Substitutions in a minibinder against a bacterial phage-related protein

A tryptophan offers its broad aromatic ring from a strand at one end of the binding site on our target, a bacterial phage-related protein. From there the site runs across hydrophobic strand residues to a helix bearing arginines. The binder has 74 residues in three helices. All structures here are models, and computation rather than experiment decides whether a substitution strengthens binding, weakens it or leaves it alone.

Target sequence: MTQVDKPLAGRRARSRLRRSPSWRGVEAGVLLRRLQRGESLGLPHSRPMPVIGRRCHELRLPDKTKNWRIFYHTADDAVVILEIHEKQTQQTPLAVLRACQRRLKLYLSIN

Starting binder sequence: MDQDEVIELIKGLLDYQDKILEKNPGNKEIIKKVYRIQNGFFESLGKPSSPEEKVSVIKEFYSKLKKLVSESEE

A model of the two together, with the target as the first chain:
């Protein structure tokens, strides 16, 4: 409580700068690395997608111009990317879901 | 500056994976190589790096997939 009110511009500015503006690939990589380390991501960044299969999720990227979704499966020692889709409707298109299911099946067939 | 470009390159990676797998149905060794390349790519993408370095990493993994496609055509 006592030190919360002292604005040290240097530290605050550096914290804001670590979120480099307009670089979604960097932010996606950070989130994917956290998943690879076994961390759970929750809403609003990620939600489960059981229609695709077990341990499948939809990742939302922070967005200024386009709404990207990354669909992924969390294996014990890997994060498997199933599909990337620019959201244009409320429902995920059936073609996207089928692509995710197909890629998941292929991955599971070798493990 | 190139966020959409990075995402488009990742989408292209998935397309190359599909082409490789379609040309090699049931070949578990090829399928393992494809996913090994994908896992290595995302591990590298998650490291702290400049946007230019990330584009280079993406290009490197495209090159690995292209080589795998070349080898599968023989």
């Amino acid at each position: 409580m006592t030190q919360v009110d002292k604005p040290l511009a240097g530290r605050r500015a550096r914290s804001r700068l670590r979120r480099s503006p307009s670089w979604r690939g960097v932010e996606a990589g950070v989130l994917l690395r956290r998943l690879q380390r076994g961390e759970s991501l929750g809403l609003p960044h990620s939600r489960p997608m059981p229609v695709i299969g077990r341990r499948c999720h939809e990742l939302r990227l922070p967005d200024k111009t386009k709404n990207w979704r990354i669909f992924y499966h969390t294996a014990d020692d890997a994060v498997v990317i199933l599909e990337i889709h620019e959201k244009q409707t409320q429902q995920t298109p059936l073609a996207v879901l089928r692509a995710c299911q197909r890629r998941l099946k292929l991955y599971l067939s070798i493990n | 500056m190139d966020q959409d470009e990075v995402i488009e390159l990742i989408k292209g990676l998935l397309d190359y994976q599909d082409k490789i797998l379609e040309k090699n149905p049931g070949n578990k060794e090829i399928i393992k190589k494809v996913y090994r390349i994908q896992n290595g790519f995302f591990e590298s993408l998650g490291k702290p790096s400049s946007p230019e370095e990330k584009v280079s990493v993406i290009k490197e993994f495209y090159s690995k997939l292209k080589k795998l496609v070349s080898e599968s055509e023989e």

The first mutant is Q3F. In the starting design, Gln3 of the binder's first helix rests against target Ser22 and Arg24. The substitution is predicted to leave binding about the same, so it is not kept. Phe3 reaches target Arg24, Gly25, Ala28, Leu61, Asp63 and Trp68, a reminder that touching more of the target need not make a better design.

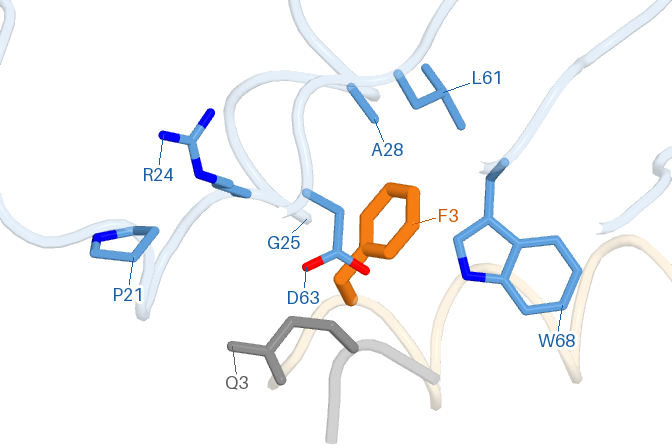
Q3F, with the old side chain in gray, the new one in orange and target residues, including Arg24, Leu61 and Trp68, in blue. Dashes in these pictures mark polar contacts in a single prediction; the description keeps to bonds found in a majority of the models.

K47L changes a loop lysine of the binder that only grazes target Arg33. This mutant ranks level with the start. Leu47 settles against Arg33, presumably along the hydrocarbon part of its side chain, and binder Ile7 picks up target Leu61, but neither contact brings a clear benefit.

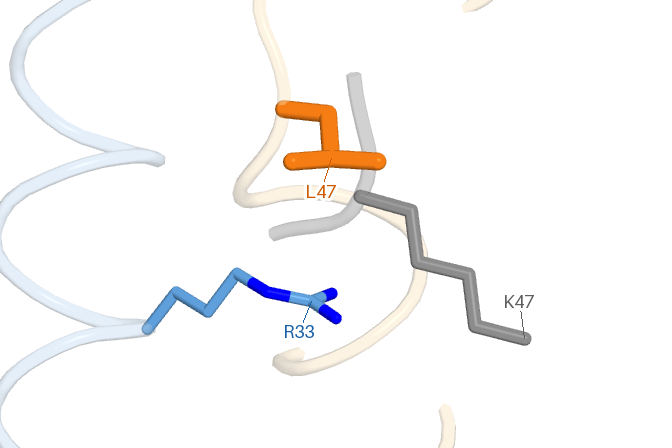
K47L beside target Arg33.

Pro51, in the binder's third helix, has no lasting contact with the target, and P51G replaces it with flexible glycine. The prediction is neutral. Gly51 also stays clear of the target, although the pose shifts and binder Tyr35 loses its hydrogen bond to the backbone of target Arg103.

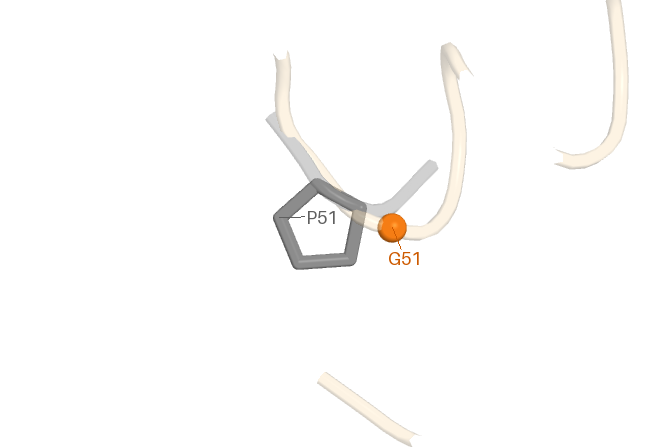
P51G, with the old binder laid onto the new pose and no target residue near enough to draw.

D2F puts an aromatic ring near the binder's amino terminus, where Asp2 makes no consistent target contact. Affinity is expected to stay much as it is. Phe2 finds no partner either, and as the pose shifts, binder Leu14 trades target Ile81 for Leu82. A hydrophobic group probably offers little without a surface to cover.

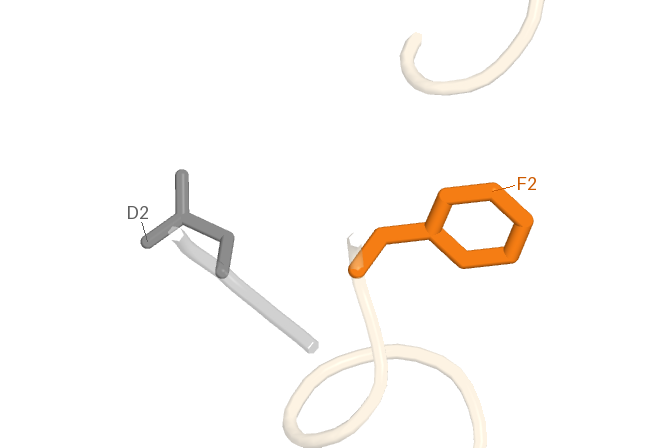
D2F, with the old binder overlaid on the new pose and no target residue within drawing range.

In the binder's second helix, Lys32 lies against target Ile110. K32N shortens it and removes its charge. The substitution is predicted to be tolerated, without gain. Asn32 merely brushes target Asn111, while in a shifted pose binder Asn39 meets target Gln36. The lysine's packing therefore seems dispensable.

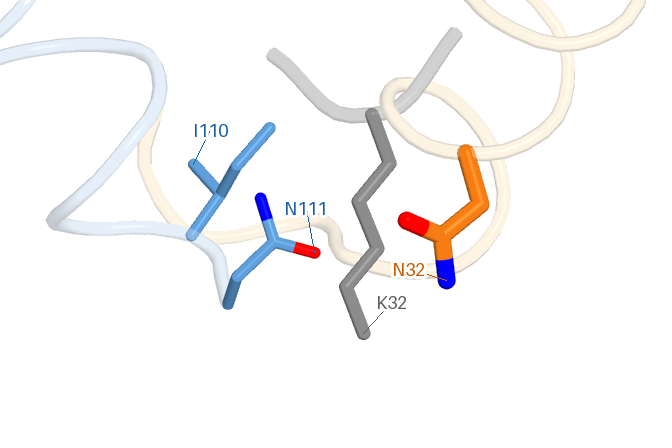
K32N near target Ile110 and Asn111.

E8I replaces a first-helix glutamate that makes only glancing contact with target Trp68. The ranking hardly moves, and the start remains the best design so far. Ile8 does lie against the tryptophan, and binder Asp4 gains a hydrogen bond to the backbone of target Thr65. The contacts do not explain why no advantage follows.

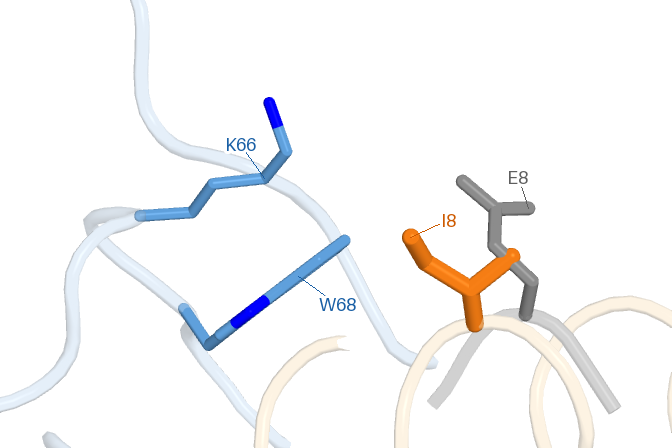
E8I with target Lys66 and Trp68.

K32R returns to the binder lysine beside target Ile110, this time preserving the positive charge. It is predicted to improve binding, and the mutant becomes the best design so far. Arg32 keeps the packing and adds a hydrogen bond to the Ile110 backbone. Elsewhere, binder Ile7 meets target Leu61 and binder Glu43 forms a salt bridge with target Arg37. Arginine's long side chain may reach a backbone oxygen more readily than lysine or asparagine can, though the bond does not appear in every later model.

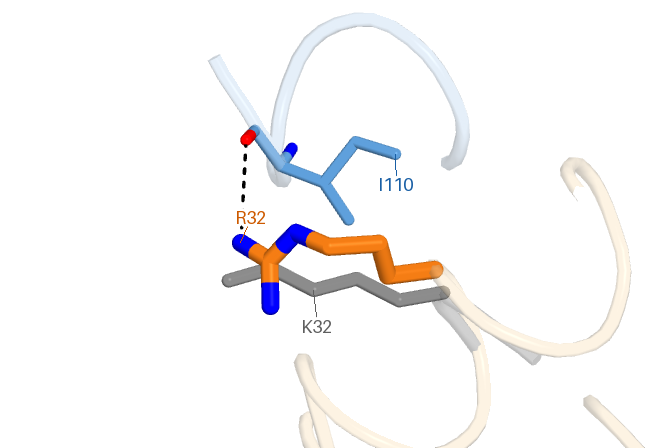
K32R against target Ile110.

With Arg32 in place, Y35F removes the hydroxyl from a second-helix tyrosine that sits on target Val80 and Tyr107. The result is a predicted gain, and Phe35 is carried forward. Its ring holds both contacts and adds target Leu106, even as the salt bridge from binder Glu43 disappears. This largely hydrophobic patch plausibly prefers a plain ring, since burying a hydroxyl is costly without a good hydrogen-bond partner.

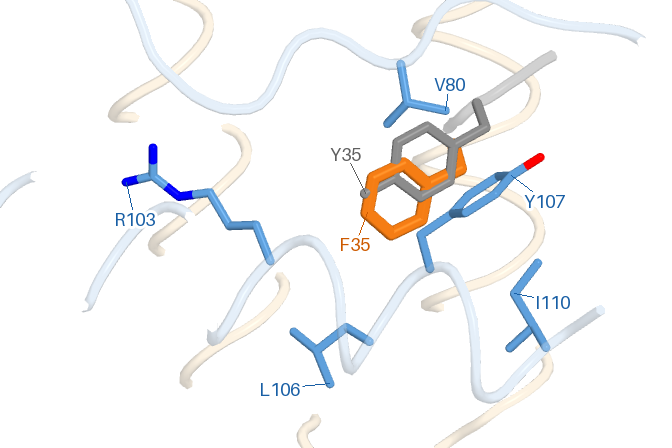
Y35F among target Val80, Arg103, Leu106, Tyr107 and Ile110.

Q3N shortens binder Gln3, which in the current model touches target Val26 and Lys64. The mutant ranks worse and is set aside. Asn3 scarcely reaches target Asp63, the pose shifts, and binder Glu8 loses both its salt bridge to target Lys66 and its contact with Trp68. Since phenylalanine is tolerated here in the starting design, the position may need reach more than an amide group.

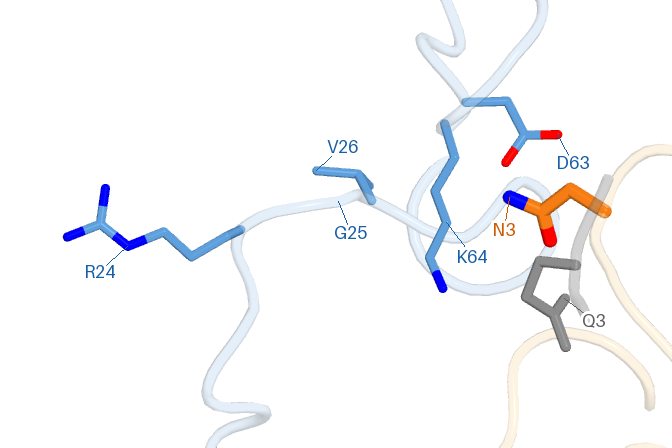
Q3N near target Arg24, Val26, Asp63 and Lys64.

At the far end of the first helix, binder Glu22 forms a salt bridge with target Arg102. E22D shortens it by a methylene group. Predicted binding is essentially unchanged, so Glu22 stays. Asp22 preserves the bridge and lies against the arginine, suggesting that either acid can serve.

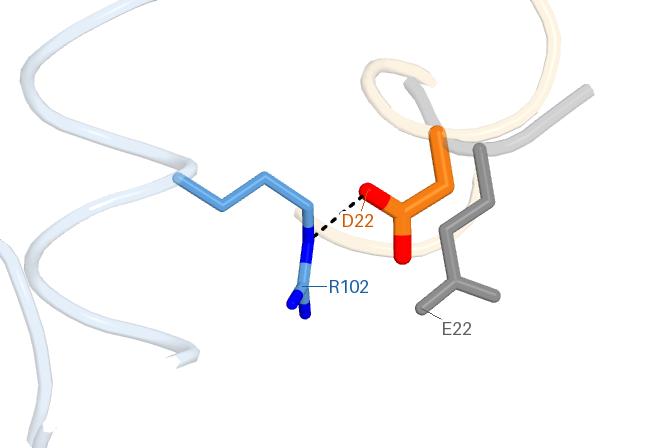
E22D facing target Arg102.

F42I exchanges an aromatic ring for a branched aliphatic side chain in the second helix, where binder Phe42 contacts target Leu32 and Ile81. This mutant ranks far better, and Ile42 joins Arg32 and Phe35 in the best design so far. It retains both contacts and adds target Gln36, while binder Leu14 regains contact with target Ile81. One reading is that the smaller side chain fits this spot more snugly and lets both helices settle onto the target.

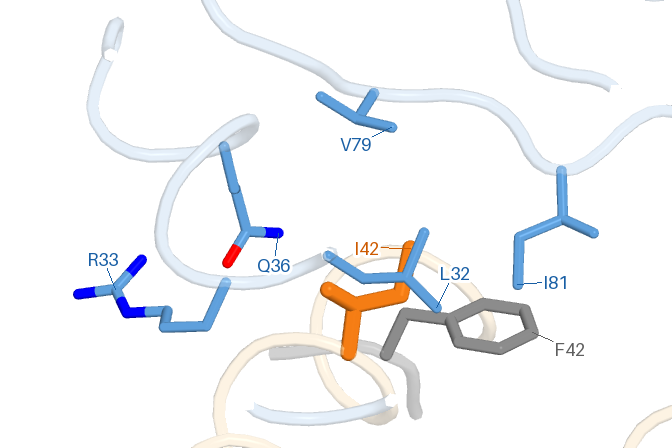
F42I among target Leu32, Arg33, Gln36, Val79 and Ile81.

Binder Ile7, in the first helix, leans on target Trp68, and I7M makes it longer and more flexible. No real change in affinity is expected, and the isoleucine is retained. Met7 spreads across target Leu61, Trp68, Ile70 and Ile84. The cost of ordering a flexible chain may cancel the value of that wider coverage.

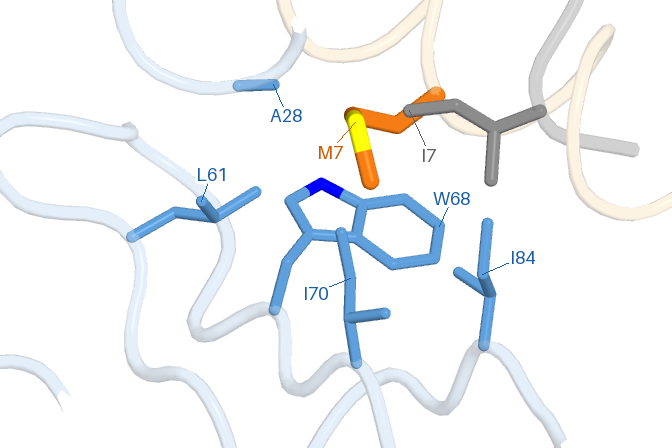
I7M with target Ala28, Leu61, Trp68, Ile70 and Ile84.

D4E lengthens a first-helix aspartate that hydrogen-bonds to target Thr65 and Trp68, touches Lys66 and sits near the similarly charged Asp63. The substitution is predicted to impair binding and is dropped. Glu4 forms a salt bridge with Lys66 but gives up the hydrogen bonds. Binder Glu8 loses its hold on target Lys66 and Trp68, and binder Lys11 loses its hydrogen bond to the backbone of target Ile84. The longer acid may compete with Glu8 for the lysine and unsettle the surrounding network.

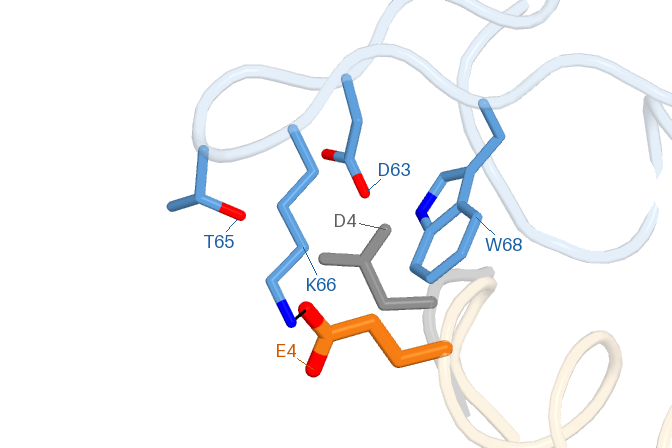
D4E beside target Asp63, Thr65, Lys66 and Trp68.

I42V trims a carbon from binder Ile42, which nestles against target Leu32, Gln36 and Ile81. A predicted loss follows, so isoleucine stays. Val42 touches the same residues, but neighboring binder Glu43 no longer rests on target Arg33. Valine probably fills the space less completely, a difference that the names of its partners cannot reveal.

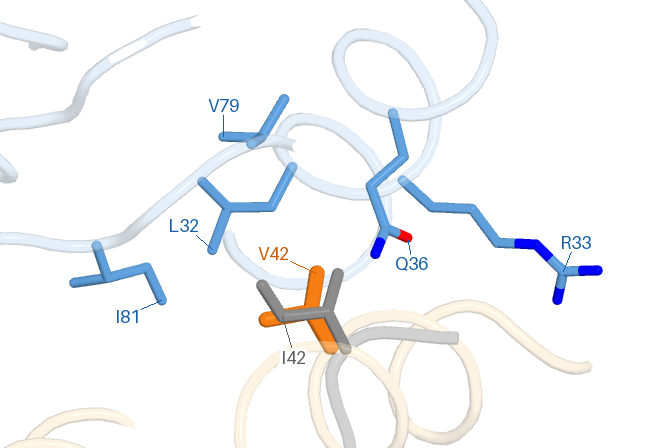
I42V with target Leu32, Arg33, Gln36, Val79 and Ile81.

In the second helix, binder Ile31 spans target Leu106 and Ile110. I31M gives it an unbranched side chain. This is expected to reduce affinity and is not adopted. Met31 keeps only Ile110, and binder Phe35 also exchanges Leu106 for Ile110. Leaving target Leu106 less well covered is a likely cause.

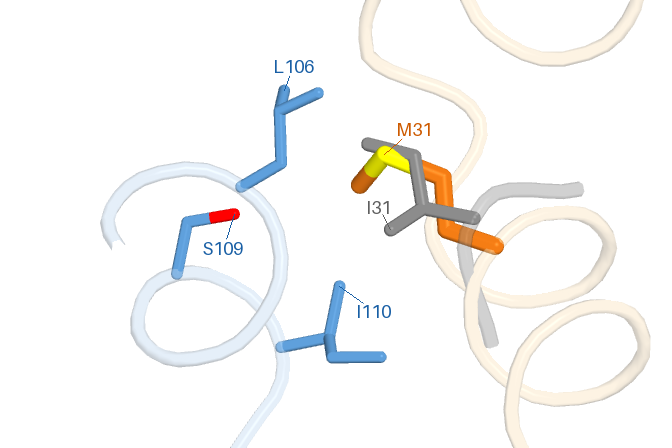
I31M near target Leu106, Ser109 and Ile110.

E43P introduces proline late in the second helix, where binder Glu43 lies along target Arg33. The mutant ranks about the same as the best design so far and does not replace it. Pro43 touches target Arg33 and Gln36. In the first helix, binder Asp4 loses its hydrogen bonds to target Thr65 and Trp68, while binder Ile7, Ile10 and Lys11 gain packing, so the changes may offset one another.

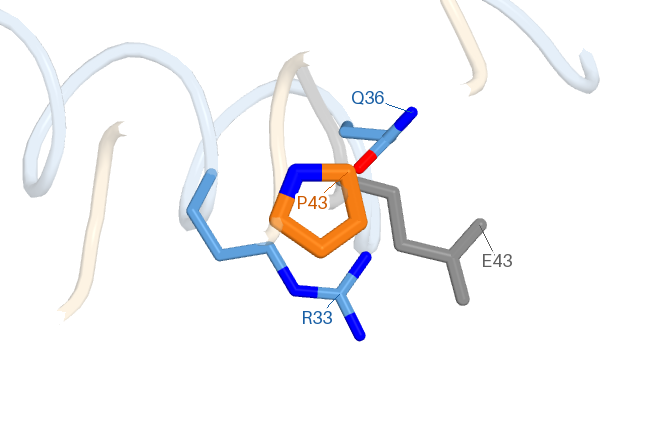
E43P beside target Arg33 and Gln36.

L21V shrinks a first-helix leucine that contacts target Leu106. Modelled binding holds steady, and Leu21 is kept. Val21 still reaches Leu106, which may be all this position requires. The hydrogen bond from binder Arg32 to the backbone of target Ile110 reappears, without a net benefit.

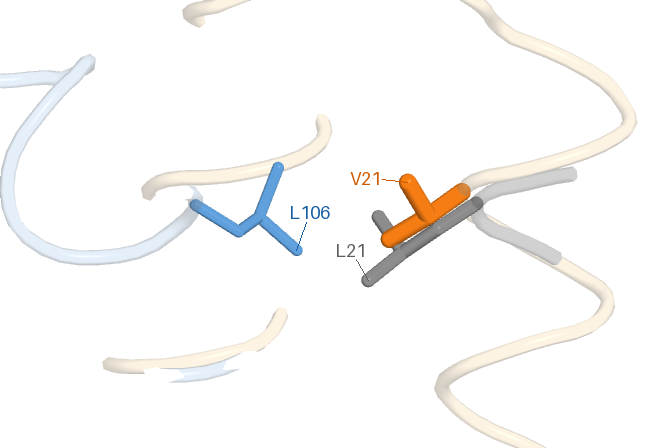
L21V against target Leu106.

I42L keeps the size of binder Ile42, seated on target Leu32, Gln36 and Ile81, but moves its branch point outward. The substitution is predicted to be damaging. Leu42 holds only Ile81. Taken with phenylalanine and valine, this suggests that the position needs both isoleucine's volume and its branch close to the backbone.

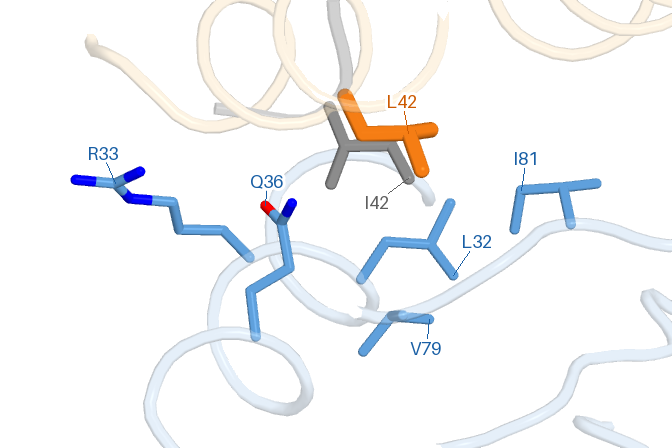
I42L among target Leu32, Arg33, Gln36, Val79 and Ile81.

The best design overall is K32R+Y35F+F42I. It ranks far better than the start, and its interface is predicted with confidence.

Final binder sequence: MDQDEVIELIKGLLDYQDKILEKNPGNKEIIRKVFRIQNGFIESLGKPSSPEEKVSVIKEFYSKLKKLVSESEE

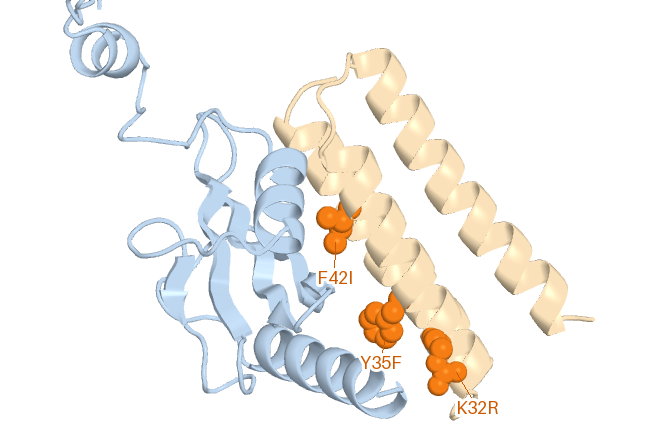
The whole final complex, with the target pale blue, the binder pale orange and the side chains of K32R+Y35F+F42I as orange spheres.

Against this target, the predictions favor a closely fitted hydrophobic face on the binder's second helix. That means isoleucine at 42 against target Leu32, Gln36 and Ile81, phenylalanine at 35 against Val80, Leu106 and Tyr107, and isoleucine at 31 across Leu106 and Ile110, with arginine preferred at 32. The first helix adds nonpolar side chains at 7, 10, 14 and 21, of which 7 also accepts methionine and 21 valine.

Polar contacts frame this core in the favored model. Binder Asp4 and Glu8 engage the target around Lys66 and Trp68, and binder Asp18 pairs with target Arg102 and Arg103. Binder Lys11 and Gln38 hydrogen-bond to the target backbone at Ile84 and Ile81, respectively. Positions 10, 11, 14, 18 and 38 are never varied, so their roles rest on modelled contacts alone.

The predictions argue against phenylalanine, valine or leucine at binder position 42, methionine at 31, glutamate at 4 and asparagine at 3. Extra hydrophobic groups at the margins, at 2, 3, 8 or 47, bring no expected gain. What the predictions reward most is a better-shaped side chain at a position that already meets the target.